# Varying a nanobody against an Asgard RNA methyltransferase

The target was ribosomal RNA large subunit methyltransferase E from the Asgard group of archaea, possibly just one domain of the protein.

Target sequence: MITLSADPYAKKARASGFRSRAAYKLFEINDKFVIFKKGQQIIDLGASPGGWSQVASRKIGSNGLVIAIDKAYIQEFKEKNIVIEFQDIFKKDLDTFLLENYGKSDVLISDCAPNISGNYDQDHSIQSMLAQRAFELSQCVLYMGGSFVCKIFQGSETQEFVKSVKERFRTVKLFKPKSSRKQSSEIYLIARDFISDSE

Starting nanobody sequence: EVQLLESGGGLVQPGGSLRLSCAASGFLFSLAYMYWVRQAPGKGPEWVSTIYYDGSQTYYADSVKGRFTISRDNSKNTLYLQMNSLRAEDTAVYYCAKRKPGSYRRLGFYRGQGTLVTVSS

The site centered on a target helix carrying T96, F97, E100, N101 and Y102, along with strand residues such as L65, V83 and E85 and the nearby loops. Numbering runs sequentially along each chain and follows no antibody scheme.

The starting nanobody was the first reference. Each round made one substitution in the reference, meaning the best design up to that point. All structures here were modeled, so every effect on binding is a prediction and not a measurement.

Round 1. The substitution G102→N added a side chain to a CDR3 glycine whose backbone hydrogen-bonded to the backbone of target Y102. Predicted affinity increased, and the variant became the reference. The asparagine kept that bond, made further hydrogen bonds to the backbones of target Y102 and K104 and to target Y143, and rested against target G103. A short amide can both donate and accept hydrogen bonds, which probably suited the exposed backbone where the helix gives way to a loop.

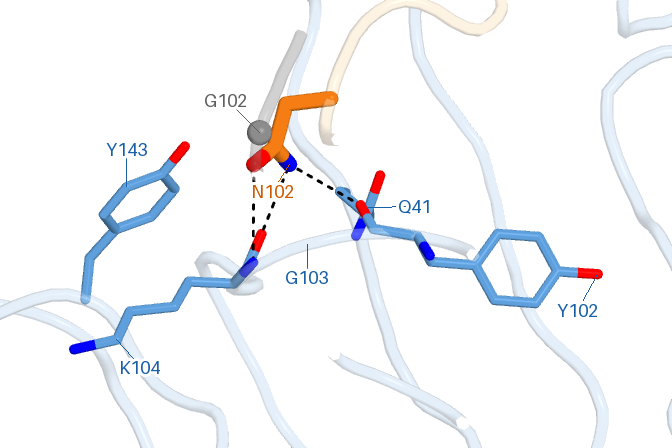
G102→N is shown with the old side chain in gray, the new one in orange, and target Q41, Y102, G103, K104 and Y143 in blue. These views use one predicted model apiece and draw its polar contacts as dashes; the text goes by what most predictions agree on, which may be fewer bonds.

Round 2. In CDR1, L31→T replaced a leucine that lay against target T96 and hydrogen-bonded through its backbone to target N101. The variant was predicted to bind far worse and was dropped. It could not be placed reliably on the target, so its contacts were unknown. Threonine is shorter, more polar and branched near the backbone, and it may have fitted poorly where leucine had sat.

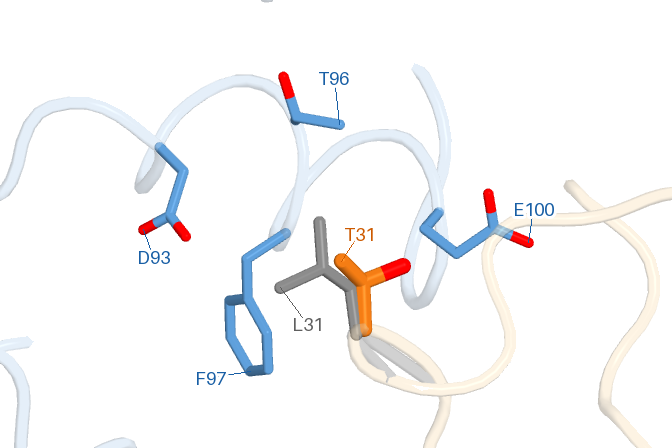
L31→T is overlaid on the reference pose beside target D93, T96, F97 and E100.

Round 3. R99→P changed a CDR3 arginine that only grazed target N101. Predicted binding was greatly reduced, and the arginine stayed. No dependable pose emerged, and losing so faint a contact would hardly explain the result. Proline restricts the backbone and lacks an amide hydrogen, so it may have distorted the base of the loop.

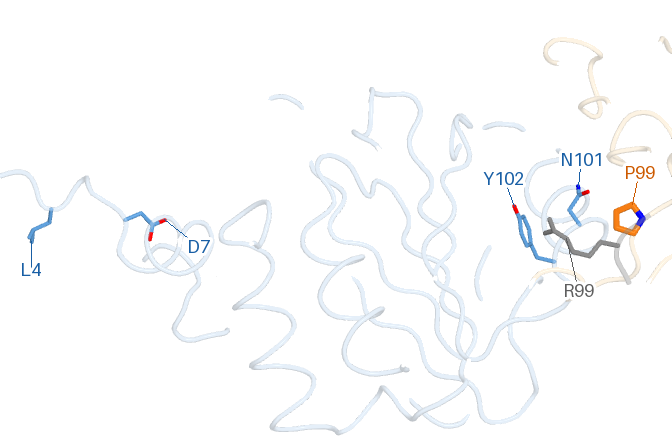
R99→P is shown with target L4, D7, N101 and Y102.

Round 4. N102→R exchanged the CDR3 asparagine that bonded to target Y143 and the backbones of target Y102 and K104. Predicted affinity decreased, leaving the reference as it was. Arginine merely brushed target G103 and Y143. Binder Y104 also traded target L65 for D106, and binder R105 lost a bond to the backbone of target S62. The long side chain probably could not place its polar groups where the compact amide had.

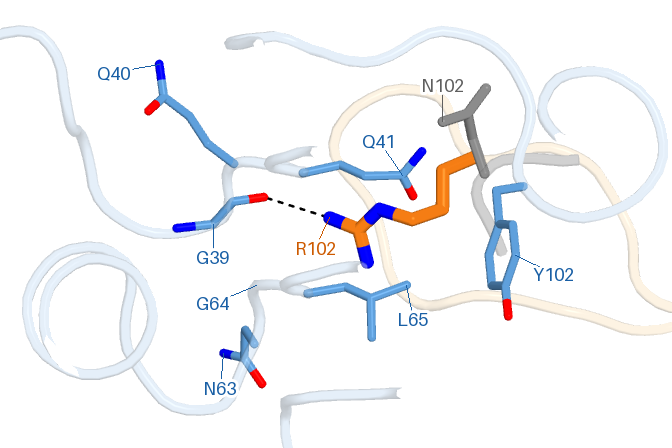
N102→R appears with target residues including Q41, N63, L65 and Y102.

Round 5. K98→N altered a CDR3 lysine that lay against target E100, formed a salt bridge with it and hydrogen-bonded to its backbone. The result was a large decrease in predicted affinity, so the lysine was retained. The modeled placement was too uncertain to read contacts from. Asparagine has neither the charge nor the reach of lysine, making a lost hold on target E100 the likely cause.

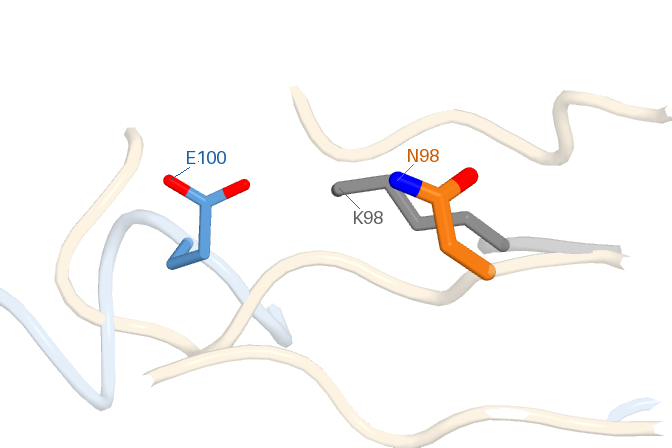
K98→N is overlaid on the reference pose next to target E100.

Round 6. Y104→W enlarged the ring of a CDR3 tyrosine that sat against target L65. Predicted binding was essentially unchanged, and the reference kept its tyrosine. Tryptophan preserved the contact with target L65 and also reached target N81. Either aromatic face seemed able to cover the leucine, and the added contact brought no evident benefit.

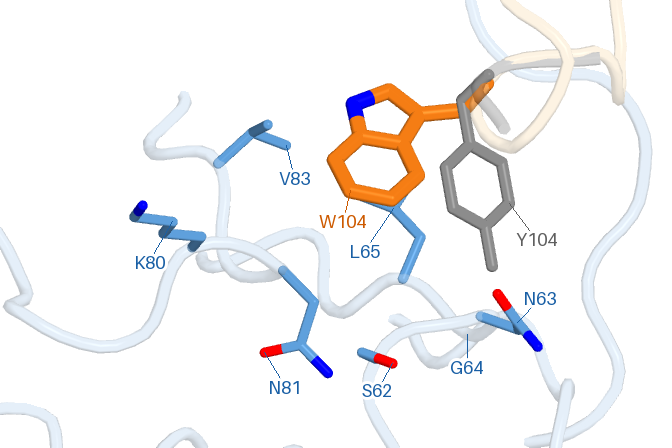
Y104→W is drawn with target residues including L65, K80, N81 and V83.

Round 7. Y104→T put a small polar residue in place of the same tyrosine beside target L65. This variant was predicted to bind worse and was set aside. Threonine made no lasting contact and the pose shifted. Binder N102 also lost its contact with target G103 and some of its hydrogen bonding to the target backbone. The ring may therefore have helped position the rest of the loop.

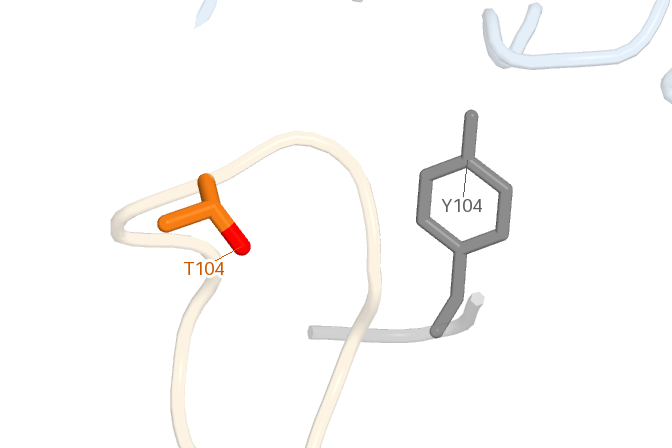
Y104→T is shown with the earlier binder overlaid on the new pose and no target residue near enough to draw.

Round 8. G108→I placed a branched hydrophobic side chain at a CDR3 glycine that had no stable contact with the target. Predicted binding was improved, and I108 joined N102 in the reference. Isoleucine made no stable contact either, so direct interactions did not explain the gain. It may have limited the loop's flexibility or improved packing within the nanobody.

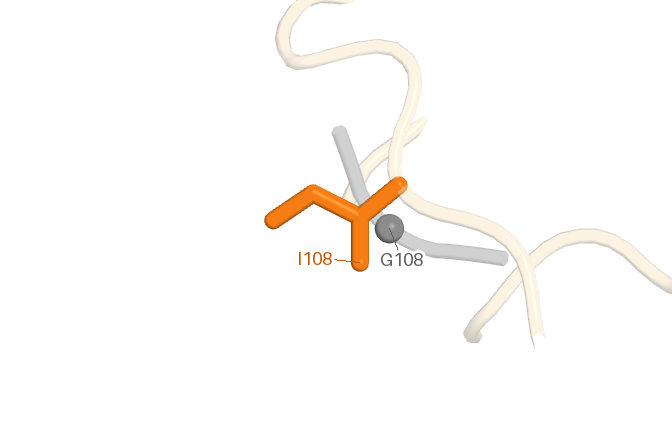
G108→I is shown with no target residue close enough to include.

Round 9. R105→M replaced a CDR3 arginine that hydrogen-bonded to the backbones of target S62 and K80 and touched target N63, G64, L65 and N81. Predicted affinity increased, and the methionine was carried forward. It lay against just L65 and N81 on the target. A flexible nonpolar chain plausibly suited the leucine while avoiding the cost of stripping water from a charged group, a cost that hydrogen bonds do not always repay.

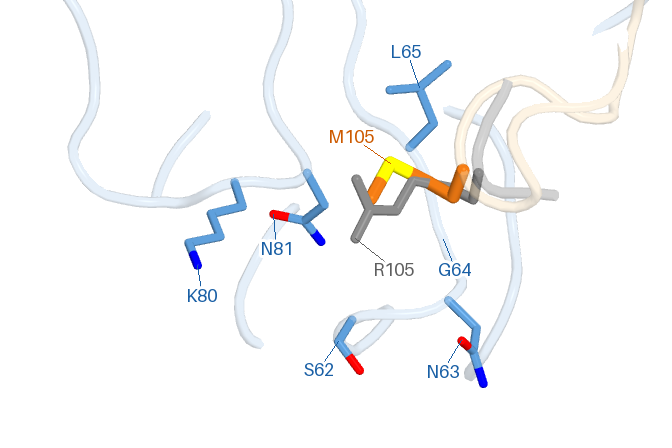
R105→M appears with target S62, N63, G64, L65, K80 and N81.

Round 10. Y104→R introduced a positive charge at the binder tyrosine, which now touched target L65, V83 and Y102. Predicted binding was reduced, and the reference stood. Arginine instead formed a salt bridge with target D106 and a hydrogen bond to the backbone of target G39. Binder R99 gained contact with target Y102, while binder M105 came away from target L65. The new polar interactions apparently did not make up for uncovering the hydrophobic patch.

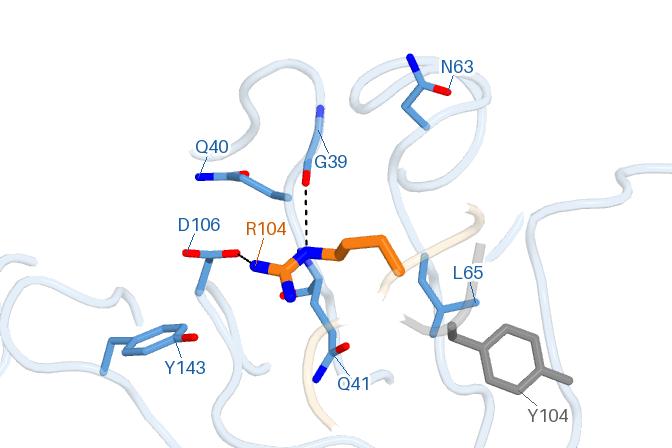
Y104→R is drawn with target residues including G39, Q41, L65 and D106.

Round 11. With Y104→V, a small hydrophobic residue took the place of the ring lying on target L65, V83 and Y102. The variant was predicted to bind worse and was not kept. Valine still touched target L65 and Y102 but not V83, the pose moved, and binder N102 picked up a hydrogen bond to target Q41. Hydrophobicity alone seemed insufficient without the breadth of a ring.

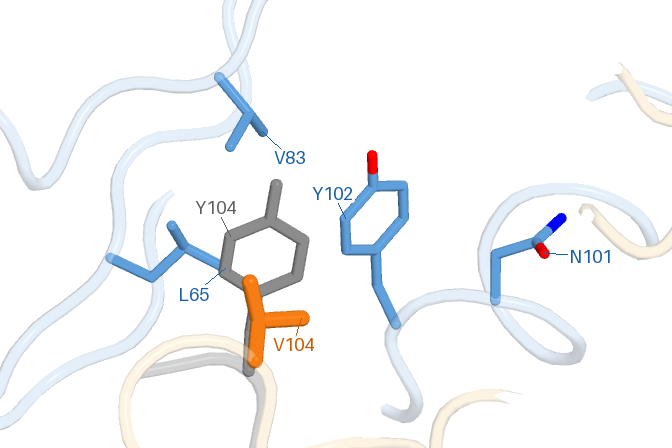
Y104→V is shown beside target L65, V83, N101 and Y102.

Round 12. Y33→N changed a CDR1 tyrosine that lay against target E85, F97 and N101, hydrogen-bonding to E85 and, through its own backbone, to N101. Predicted affinity decreased sharply, so the tyrosine remained. Asparagine kept those bonds and the F97 contact but no longer packed against E85 or N101. Binder Y52 and Y53 gained contacts in the target stretch from I84 to Q87, whereas binder L28 lost its backbone bond to target E100 and binder Y104 left target V83 and Y102. The ring's bulk probably helped seat the whole interface.

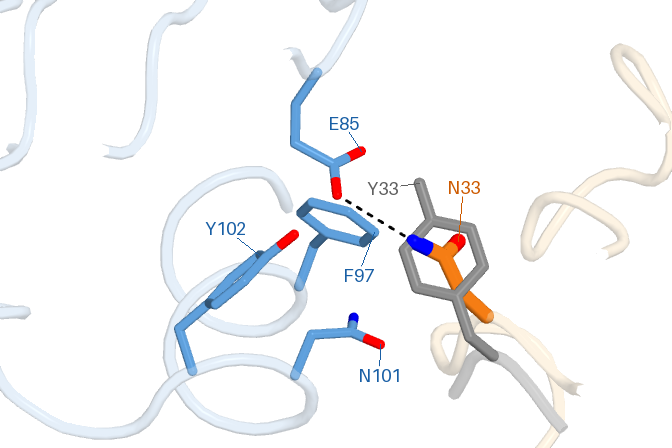
Y33→N appears with target E85, F97, N101 and Y102.

Round 13. M105→H swapped the CDR3 methionine resting on target L65 and N81 for a polar ring. Predicted binding was reduced, and methionine stayed in the reference. Histidine turned to target N63, touching it and bonding to its backbone. Binder N102 gained a bond to target Q41, but binder Y104 lost contact with target Y102. As with arginine at this position, polar contacts with the target loop seemed less useful than a nonpolar fit against L65.

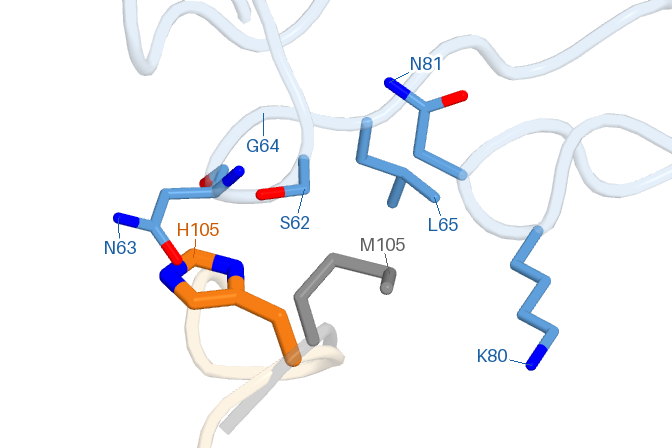
M105→H is drawn with target S62, N63, G64, L65, K80 and N81.

Round 14. N102→F put an aromatic ring in place of the binder asparagine that touched target G103 and bonded to target Y102, K104 and Y143. The variant was predicted to bind much worse and was discarded. Phenylalanine lay only against target Y143. Binder L28 lost its bond to target E100, and binder Y33 and Y104 lost packing against target N101 and L65, respectively. A bulky side chain unable to hydrogen-bond likely both removed the polar network and unsettled the rest of the interface.

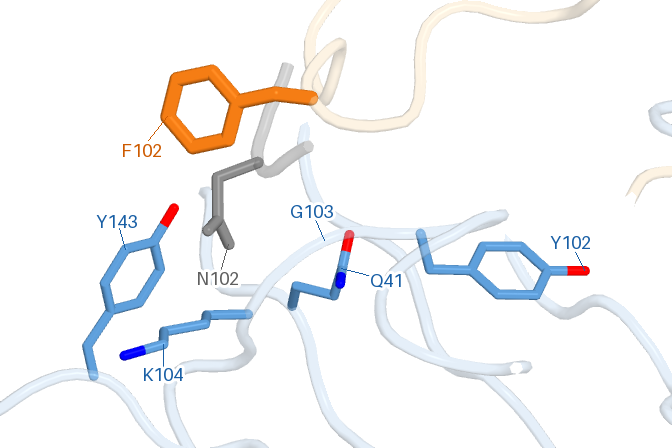
N102→F is shown with target Q41, Y102, G103, K104 and Y143.

Round 15. Y104→G removed the binder side chain that covered target L65, V83 and Y102. Predicted affinity decreased, and the tyrosine was kept. Glycine had no persistent contact, and binder M105 lost touch with target L65, although binder L28 gained a contact with target T96 and binder R99 a bond to the backbone of target N101. This again suggested that the patch was best covered by an aromatic ring.

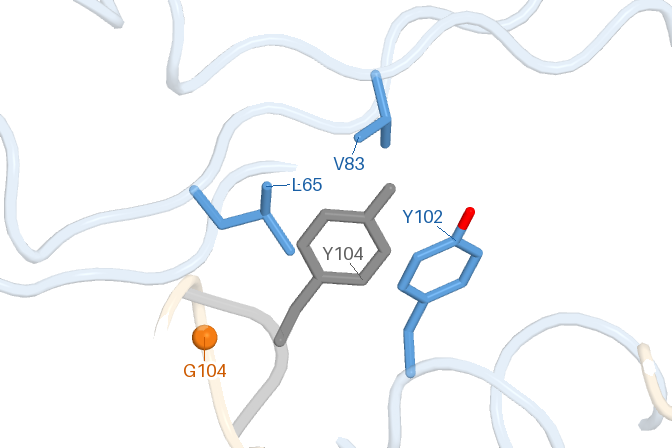
Y104→G appears beside target L65, V83 and Y102.

Round 16. L31→W enlarged the CDR1 leucine, which now touched target T96 and F97 and still bonded through its backbone to target N101. Predicted binding was greatly reduced, and the reference did not change. Tryptophan kept those interactions and also reached target D93 and E100, but binder L28 lost its backbone bond to E100. The large ring may have crowded CDR1 against the helix. Together with the threonine result, this pointed to a space suited to a medium-sized hydrophobic residue.

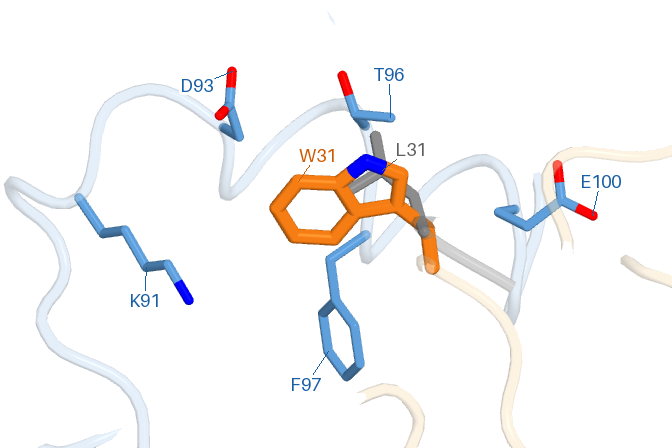
L31→W is drawn with target K91, D93, T96, F97 and E100.

The best design overall was the reference established in round 9. It carried G102→N, G108→I and R105→M, all in CDR3, and was predicted to bind far better than the start, with moderate confidence in its modeled interface.

Final nanobody sequence: EVQLLESGGGLVQPGGSLRLSCAASGFLFSLAYMYWVRQAPGKGPEWVSTIYYDGSQTYYADSVKGRFTISRDNSKNTLYLQMNSLRAEDTAVYYCAKRKPNSYMRLIFYRGQGTLVTVSS

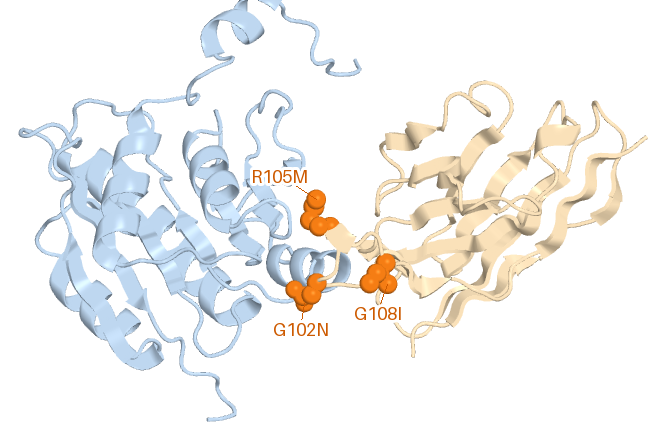
The whole final complex is shown with the target in pale blue, the binder in pale orange and the side chains that differ from the start as orange spheres.

Along the target helix, the predictions favored a closely fitted set of binder residues: a medium-sized hydrophobic L31 against target T96 and F97, an aromatic Y33 spanning target E85, F97 and N101, and a long, positive K98 paired with target E100. Binder F27 and L28 also met target E100, and binder Y53 met target Q87 and F97, though these positions were never varied.

Further along CDR3, the predictions favored a compact amide at 102 to bond with the target backbone and Y143, an aromatic ring at 104 over target L65, and a flexible nonpolar methionine at 105. Isoleucine was preferred to glycine at 108 despite having no stable target contact. They argued against proline at binder position 99, long or bulky residues at 102, small or charged ones at 104, polar ones at 105, threonine or tryptophan at 31, and shortening 33 or 98 to asparagine.